Designing a nanobody against ribosomal protein bL21

The surface this nanobody covers is a patch of strands and flanking loops on bL21, a protein of the bacterial large ribosomal subunit. The patch mixes acidic, polar and hydrophobic side chains.

Target sequence: MYAVVKTGGKEYKISKGDLVRVEKLEGKVGDQVTLSDVLMVSDEGQVQVGTPFLANTMITGEIVQEIKGKKVLTYKMKRRKNYRRFKGHRQTYTYLKVNDIQTGTME

Starting nanobody sequence: EVQLLESGGGEVQPGGSLRLSCAASGFTFSDYIMSWYRQAPGKQREWVSTILPSGSTMYAESVKGRFTISRDNAKNTLYLQMSSLRAEDTAVYYCATGIRLGPRSPSVYKIYWGQGTLVTVKP

The predicted pose of the binder on its target:
């Protein structure tokens, strides 16, 4: 059983027990969270696809780590002063441990 | 401050019934998803049921047809009506809600838990 979830503008294929690196989330390590934007679920060949999201499906997980990626340079130009500079920036990512894919019958 | 207070747990015979309640405060109750979870001794916490703001309900397969989740928005109270109870339903039952993690994480919710109420099914 797996699902495709959208967070931070990106899509991730996930299964129960996976450790998934996603775009930075605003939570803290140890927070248990739910992701609501589930695009699809596949279970034993039975596929449900959302339009765009499945209302009857939620992903639960725990924030287990926050890491910084490699340093990248950010080009900035201040129009009024007409000068340029490079600014260092590091992307931050969140590792989620996927605890459960919750599906149910809507009533 | 989010507060969730469960009550209604107790000892019951197999085949019996109990009704759990969860009094909620510190957020606009009617706007939020509410859930029940349970944790048996020595096991991981597992999802039981969820009710959406719309009133739509979801159940884990193990409890479907035996448990009914409901909410009373006027009283800020979540309910779980349990019937046909079995020994394997023995667990601490937790009320839960999800609050948006933050404005830059609009589809992600932090889970808040109550203290739990013990349900024991024993002959």
């Amino acid at each position: 059983m797996y699902a495709v979830v959208k967070t931070g503008g990106k899509e991730y294929k996930i299964s129960k027990g996976d450790l998934v690196r996603v775009e930075k989330l605003e939570g803290k390590v140890g927070d248990q969270v739910t992701l609501s934007d589930v695009l699809m679920v596949s279970d034993e060949g039975q596929v449900q696809v959302g339009t765009p999201f499945l209302a009857n499906t939620m992903i639960t997980g725990e924030i287990v780590q926050e890491i910084k990626g490699k340093k990248v340079l950010t080009y900035k130009m201040k129009r009024r002063k007409n000068y340029r500079r490079f600014k260092g920036h590091r992307q931050t990512y969140t590792y989620l441990k996927v605890n459960d894919i919750q599906t149910g019958t809507m009533e | 401050e989010v507060q969730l207070l469960e009550s209604g747990g107790g000892e019951v015979q197999p085949g019996g019934s109990l009704r759990l309640s969860c009094a909620a405060s510190g957020f606009t109750f009617s706007d939020y998803i509410m859930s029940w979870y349970r944790q048996a001794p020595g096991k991981q916490r597992e999802w039981v049921s969820t009710i959406l703001p719309s009133g739509s309900t979801m159940y884990a397969e193990s409890v479907k047809g035996r448990f009914t989740i409901s909410r009373d928005n006027a009283k800020n109270t979540l309910y779980l009506q349990m019937s046909s109870l079995r020994a394997e339903d023995t667990a601490v039952y937790y009320c839960a809600t999800g609050i948006r993690l933050g404005p830059r994480s609009p589809s992600v919710y932090k889970i808040y838990w109550g203290q739990g109420t013990l349900v024991t099914v024993k002959p």

Numbering runs sequentially along each chain. At the start, the binder's third complementarity-determining region (CDR3) lies along target residues Asp31 to Asp37 and reaches the target loop around Glu26, while CDR2 and part of the framework cover the target's C-terminal end. All structures and binding effects here come from computation, not measurement.

Each trial mutates the binder and is compared with the reference, the best design so far. Mutations carry forward only when a variant becomes the reference.

1. Problem: What does tyrosine in place of Ser105 in CDR3 do? Solution: It brings a large predicted loss. The serine hydrogen-bonds with the backbone and side chain of target Glu26, whereas the variant has no reliably modelled binding position. A bulky ring probably cannot reproduce this close polar fit.

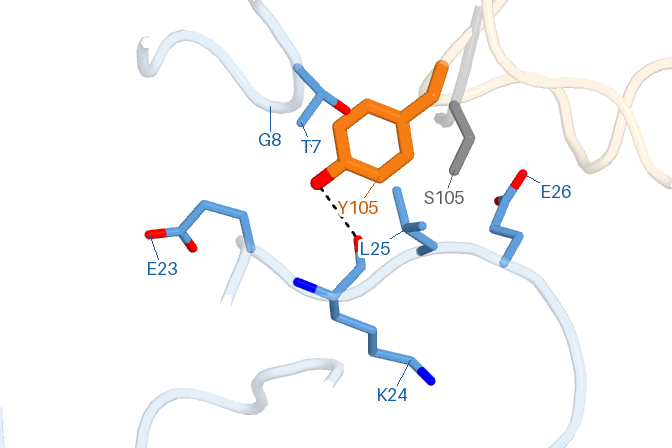
Tyrosine in place of Ser105 near target Leu25 and Glu26, with the old side chain gray, the new one orange and target residues blue. The close-ups each come from a single predicted structure, whose polar contacts are dashed; the description keeps to bonds found in a majority of the models.

2. Problem: How does alanine in place of Gly102 in CDR3 fare? Solution: The mutation is computed to be unfavorable. Glycine only grazes target Glu26, yet with alanine the binder's placement becomes uncertain. The loop may need a backbone shape that glycine adopts most easily.

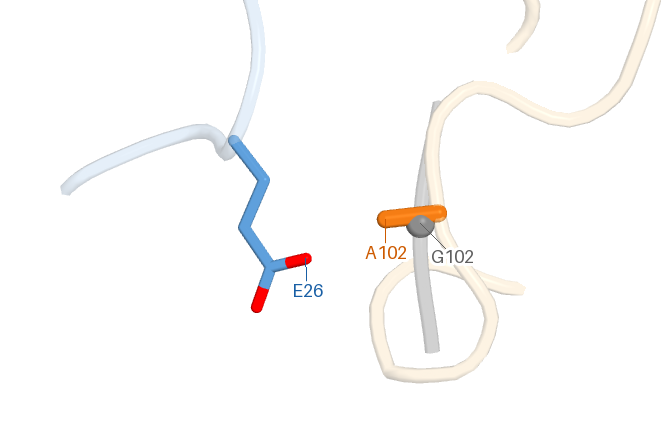
Alanine in place of Gly102, beside target Glu26.

3. Problem: What follows from valine in place of Leu101 in CDR3? Solution: The predicted effect is strongly negative. Leucine rests against target Leu25, Glu26, Gly27 and Val33, and the variant yields no dependable complex. Valine is also hydrophobic, but is probably too short to span this patch.

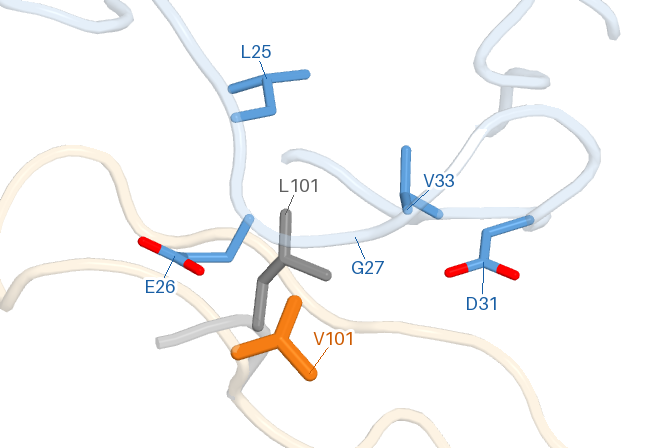
Valine in place of Leu101, with target Leu25, Glu26, Gly27 and Val33.

4. Problem: What about asparagine in place of Lys110 in CDR3? Solution: It is predicted to destabilize the complex greatly. Lysine lies against target Asp31 and forms a salt bridge with it. Asparagine is shorter and neutral, which may explain why the variant cannot be placed with confidence.

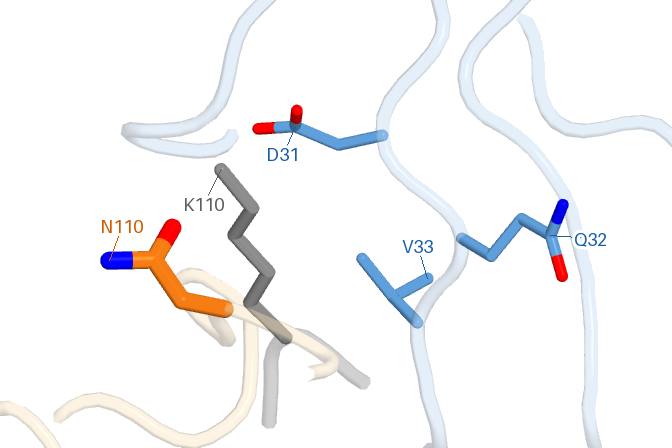
Asparagine in place of Lys110, overlaid on the earlier design's pose near target Asp31.

5. Problem: How does arginine in place of Gly102 compare? Solution: The predicted loss is large. Glycine's faint contact with target Glu26 gives way to an uncertain binding arrangement. Arginine could in principle pair with the glutamate, but this result and the alanine one suggest that loop shape matters more here.

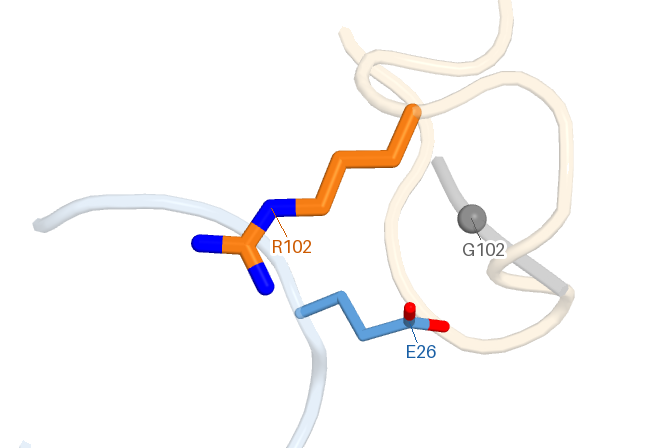
Arginine in place of Gly102, overlaid on the earlier design's pose beside target Glu26.

6. Problem: What happens with asparagine in place of Pro103 in CDR3? Solution: It is computed to be highly unfavorable. Proline hardly meets target Glu26, so direct contacts do not explain why the variant lacks a convincing pose. Its rigid ring may hold the neighboring residues in position.

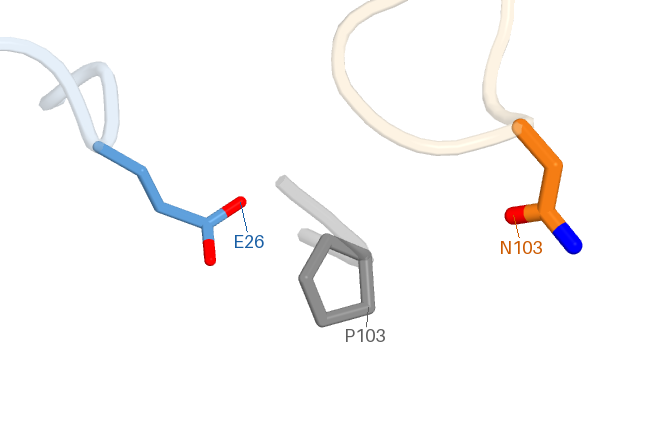
Asparagine in place of Pro103, overlaid on the earlier design's pose near target Glu26.

7. Problem: What does glycine in place of Ser107 in CDR3 do? Solution: It gives a predicted gain, and the variant becomes the reference. Backbone hydrogen bonds to target Ser36 remain, while serine's hydrogen bond and packing with target Asp37 disappear, as does the contact of binder Met58 with target Met106. Lost contacts do not explain a gain, but glycine may let the backbone settle with less strain.

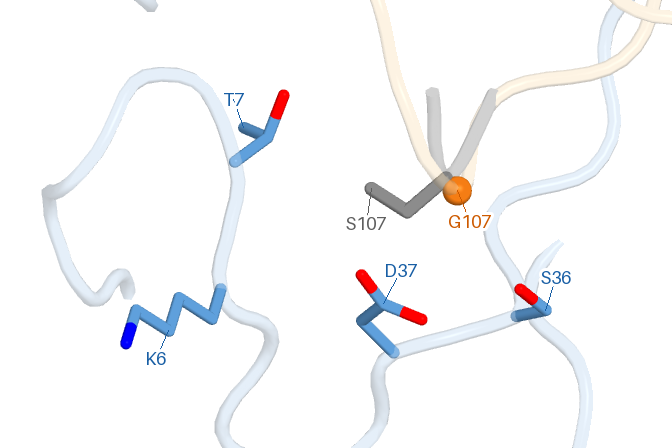
Glycine in place of Ser107, with target Ser36 and Asp37.

8. Problem: How does glutamine in place of Gly98 in CDR3 fare? Solution: The predicted effect is positive, making this the new reference. Glycine has no lasting target contact, whereas glutamine hydrogen-bonds to and presses against target Thr34, probably filling unused space. Elsewhere, binder Met58, Val108 and Ile111 gain contacts with target Met106, Leu35 and Thr34, respectively. Binder Lys64 loses its hydrogen bond to target Thr105, and binder Leu101 leaves target Val33.

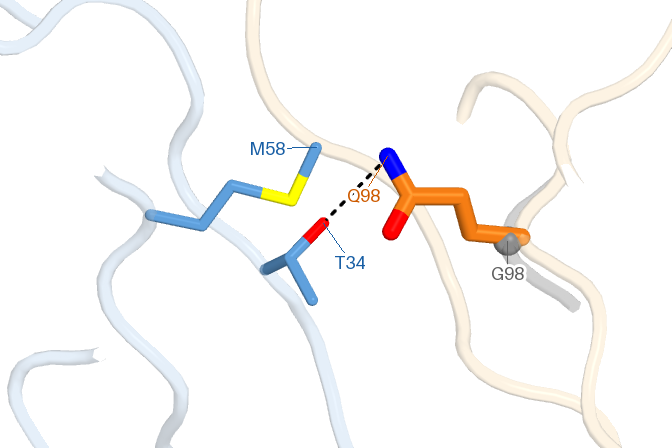
Glutamine in place of Gly98, with target Thr34 and Met58.

9. Problem: What follows from leucine in place of Gln98 together with proline in place of Tyr109, both in CDR3? Solution: The pair is predicted to destabilize the complex severely. In the reference, glutamine's side chain and tyrosine's backbone hydrogen-bond to target Thr34, and tyrosine touches target Ser36. The variant has no trustworthy pose. Proline lacks a backbone amide hydrogen and may break the strand pairing, though this trial alone cannot separate the mutations.

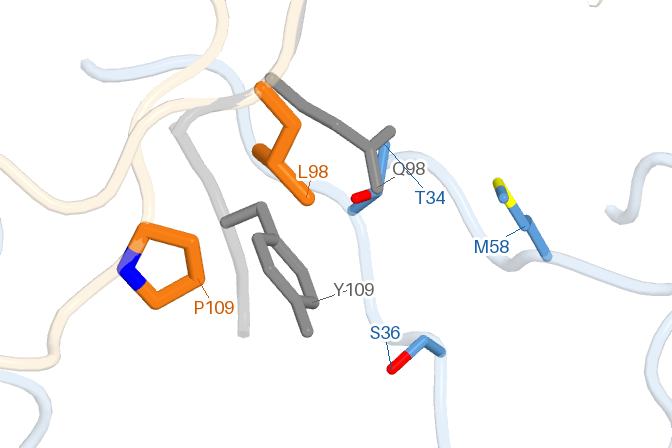
Leucine in place of Gln98 and proline in place of Tyr109, overlaid on the earlier design's pose near target Thr34, Ser36 and Met58.

10. Problem: What about alanine in place of Gly107 with threonine in place of neighboring Val108? Solution: Together they bring a large predicted loss. Glycine's backbone bonds to target Ser36, and valine nestles against target Leu25, Val33 and Leu35, but the variant's position is unresolved. A hydroxyl in this hydrophobic patch, an added methyl at 107, or both could be responsible.

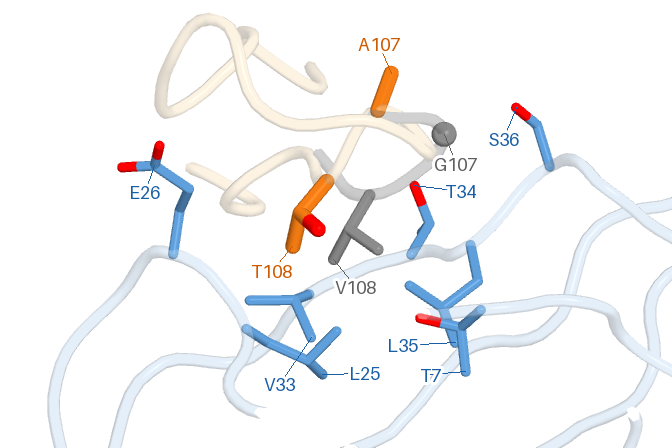
Alanine in place of Gly107 and threonine in place of Val108, with target Leu25, Val33, Leu35 and Ser36.

11. Problem: How does tryptophan in place of Ile111 in CDR3 compare? Solution: It is computed to be very unfavorable. Isoleucine pairs its backbone with target Gln32 and lies against target Gln32, Val33 and Thr34. No reliable complex emerges with tryptophan, whose broad ring may push the strands apart.

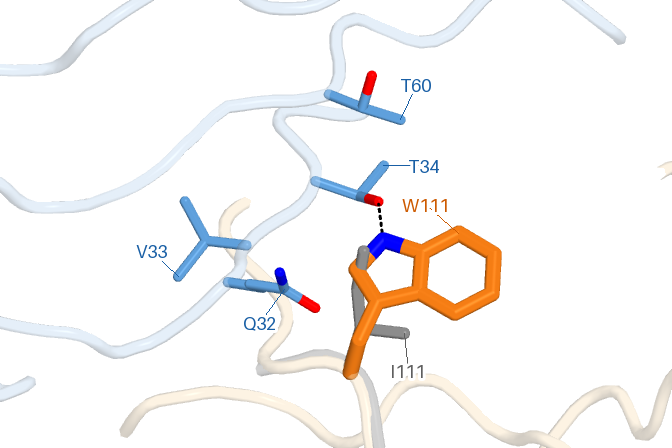
Tryptophan in place of Ile111, with target Gln32, Val33 and Thr34.

12. Problem: What happens with arginine in place of Gly102 plus tyrosine in place of Gly107? Solution: The predicted effect is sharply negative. The glycines respectively brush target Glu26 and hydrogen-bond to target Ser36, while the variant finds no clear binding position. This arginine gives a large predicted loss alone in trial 5, so tyrosine's share is unknown.

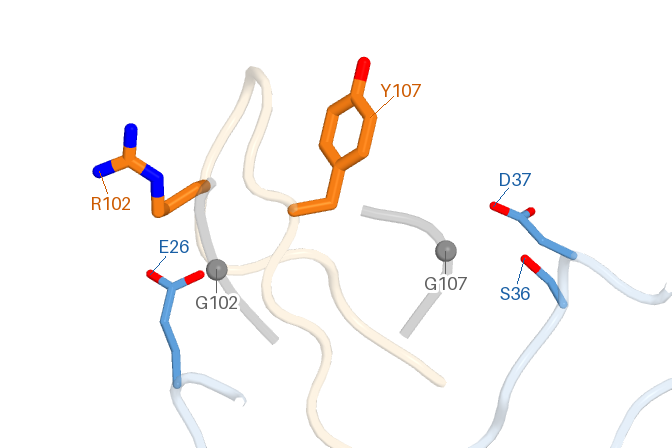
Arginine in place of Gly102 and tyrosine in place of Gly107, overlaid on the earlier design's pose near target Glu26, Ser36 and Asp37.

13. Problem: What do leucine in place of Gln98 and arginine in place of Tyr109 do together? Solution: They are predicted to stabilize the complex, and both enter the reference. Leucine gives up glutamine's hydrogen bond but touches target Met58 as well as Thr34, a plausible hydrophobic match. Arginine keeps the backbone bond to target Thr34 and hydrogen-bonds to target Ser36, and binder Leu101 regains target Val33. Neither mutation can be credited alone, but the comparison implicates proline in trial 9.

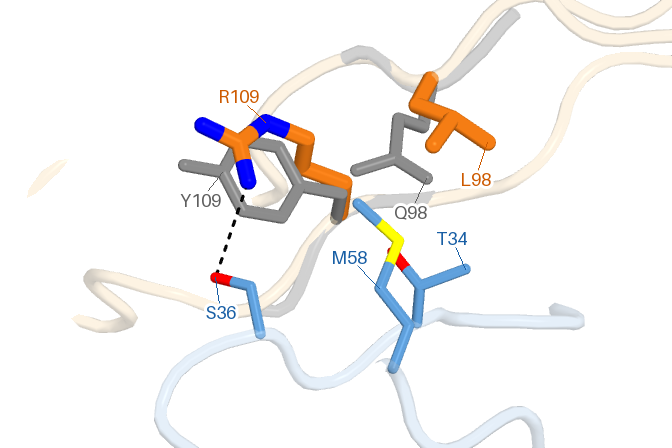
Leucine in place of Gln98 and arginine in place of Tyr109, with target Thr34, Ser36 and Met58.

14. Problem: How does lysine in place of Ser105 fare? Solution: A large predicted loss results. Lysine trades serine's hydrogen bonds with target Glu26 for a bond to the backbone of target Lys24 and contact with target Leu25. Binder Arg104 loses its backbone bond to target Glu26, and binder Tyr37 and Leu101 lose packing against target Gln102 and Val33, respectively. Positive charge apparently cannot replace serine's compact fit.

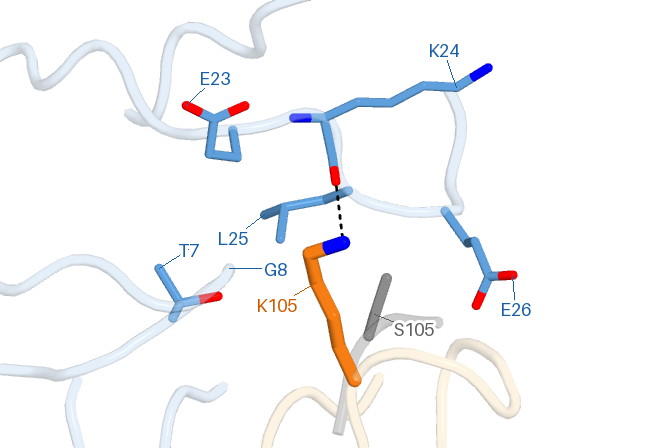
Lysine in place of Ser105, with target Lys24, Leu25 and Glu26.

15. Problem: What follows from glycine in place of Arg109? Solution: It is computed to be strongly unfavorable. Arginine bonds to target Thr34 and Ser36, whereas the variant's placement is doubtful. Glycine can make backbone hydrogen bonds, but its flexibility may loosen a strand that tyrosine or arginine supports.

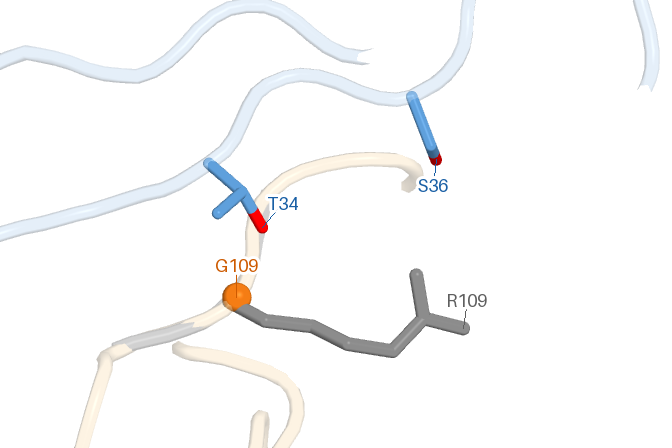
Glycine in place of Arg109, with target Thr34 and Ser36.

16. Problem: What about phenylalanine in place of Tyr59 in CDR2? Solution: The predicted effect is roughly neutral, so the reference stays. The backbone hydrogen bond with target Thr105 persists, while contact with target Glu107 goes. The hydroxyl appears to contribute little.

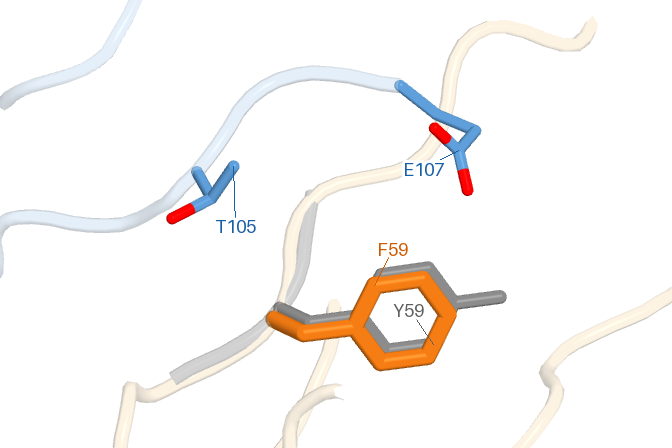
Phenylalanine in place of Tyr59, with target Thr105 and Glu107.

17. Problem: How does phenylalanine in place of Ser105 compare? Solution: It is predicted to destabilize the complex. The ring meets target Gly8 and Leu25, but serine's hydrogen bonds with target Glu26 vanish. Binder Arg104 also loses its salt bridge to that glutamate, and binder Val108 leaves target Val33. All three replacements tried suggest that this position needs a small polar residue.

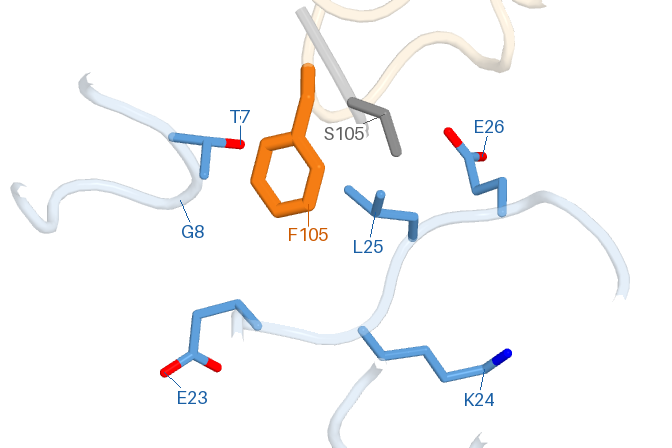
Phenylalanine in place of Ser105, with target Gly8, Leu25 and Glu26.

18. Problem: What happens with tyrosine in place of Leu52 in CDR2? Solution: It is computed to be favorable and joins the reference. Leucine makes no consistent target contact, while tyrosine rests on target Met58. Aromatic rings pair well with methionine, which may account for the gain. Meanwhile, the binder's own Met58 gains contact with target Gly104, and binder Arg109 loses its hydrogen bond to target Ser36.

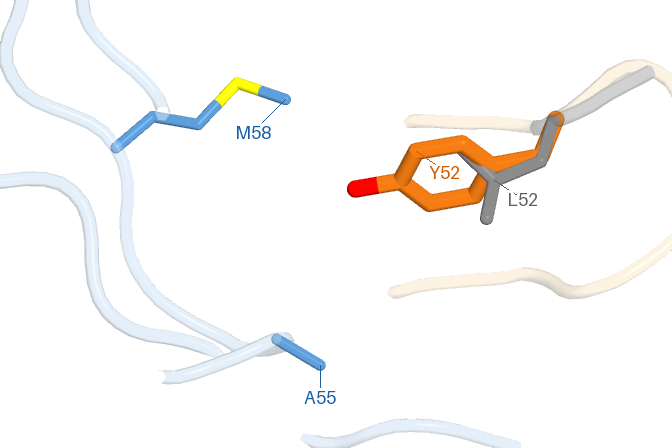
Tyrosine in place of Leu52, with target Ala55 and Met58.

19. Problem: What do phenylalanine in place of Tyr52 and asparagine in place of Arg109 do together? Solution: Their predicted effect is negative. The ring at 52 touches target Met106 instead of target Met58. Asparagine retains the backbone bond with target Thr34, and binder Val108 gains contact with target Leu35. The shifted ring or asparagine's weaker preference for strands could be the cause, but neither mutation is tested alone.

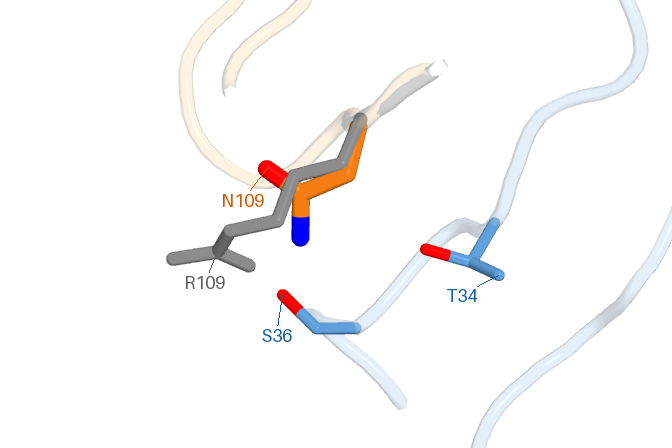
Asparagine in place of Arg109, with target Thr34 and Ser36.

The best design overall comes from trial 18 and shows a large predicted gain over the start. It carries tyrosine in place of Leu52, leucine in place of Gly98, glycine in place of Ser107 and arginine in place of Tyr109, and its interface is modelled with confidence.

Final nanobody sequence: EVQLLESGGGEVQPGGSLRLSCAASGFTFSDYIMSWYRQAPGKQREWVSTIYPSGSTMYAESVKGRFTISRDNAKNTLYLQMSSLRAEDTAVYYCATLIRLGPRSPGVRKIYWGQGTLVTVKP

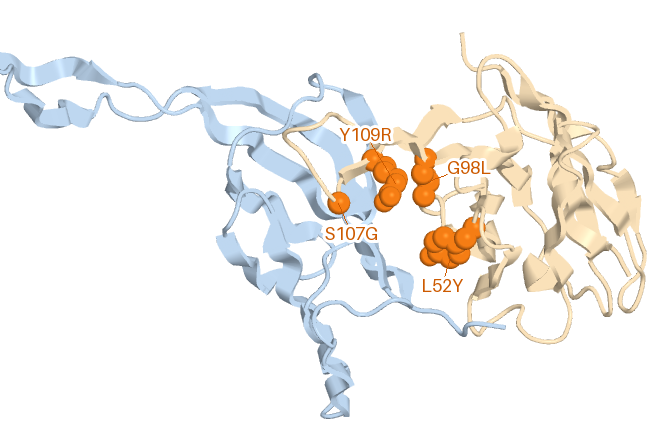
The whole final complex, with the target pale blue, the binder pale orange and side chains that differ from the start as orange spheres.

Against this target, the predictions favor a CDR3 whose backbone at Gly107, Arg109 and Ile111 pairs with target Ser36, Thr34 and Gln32. They favor aliphatic side chains at binder Leu101 and Val108 over target Leu25 and Val33, a positive charge at binder Lys110 opposite target Asp31, and small, polar Ser105 on the binder holding target Glu26 alongside binder Arg104. Target Met58 is best covered by an aromatic at binder position 52 and a hydrophobic side chain at 98. In the framework, Tyr37 and Trp47 meet target Gln102 and Trp113 meets target Gln32, though no trial tests them.

In the binder, the predictions disfavor replacing Gly102 or Pro103, adding bulk at 105 or 111, shortening Leu101, removing the charge at 110, and putting glycine or proline at 109.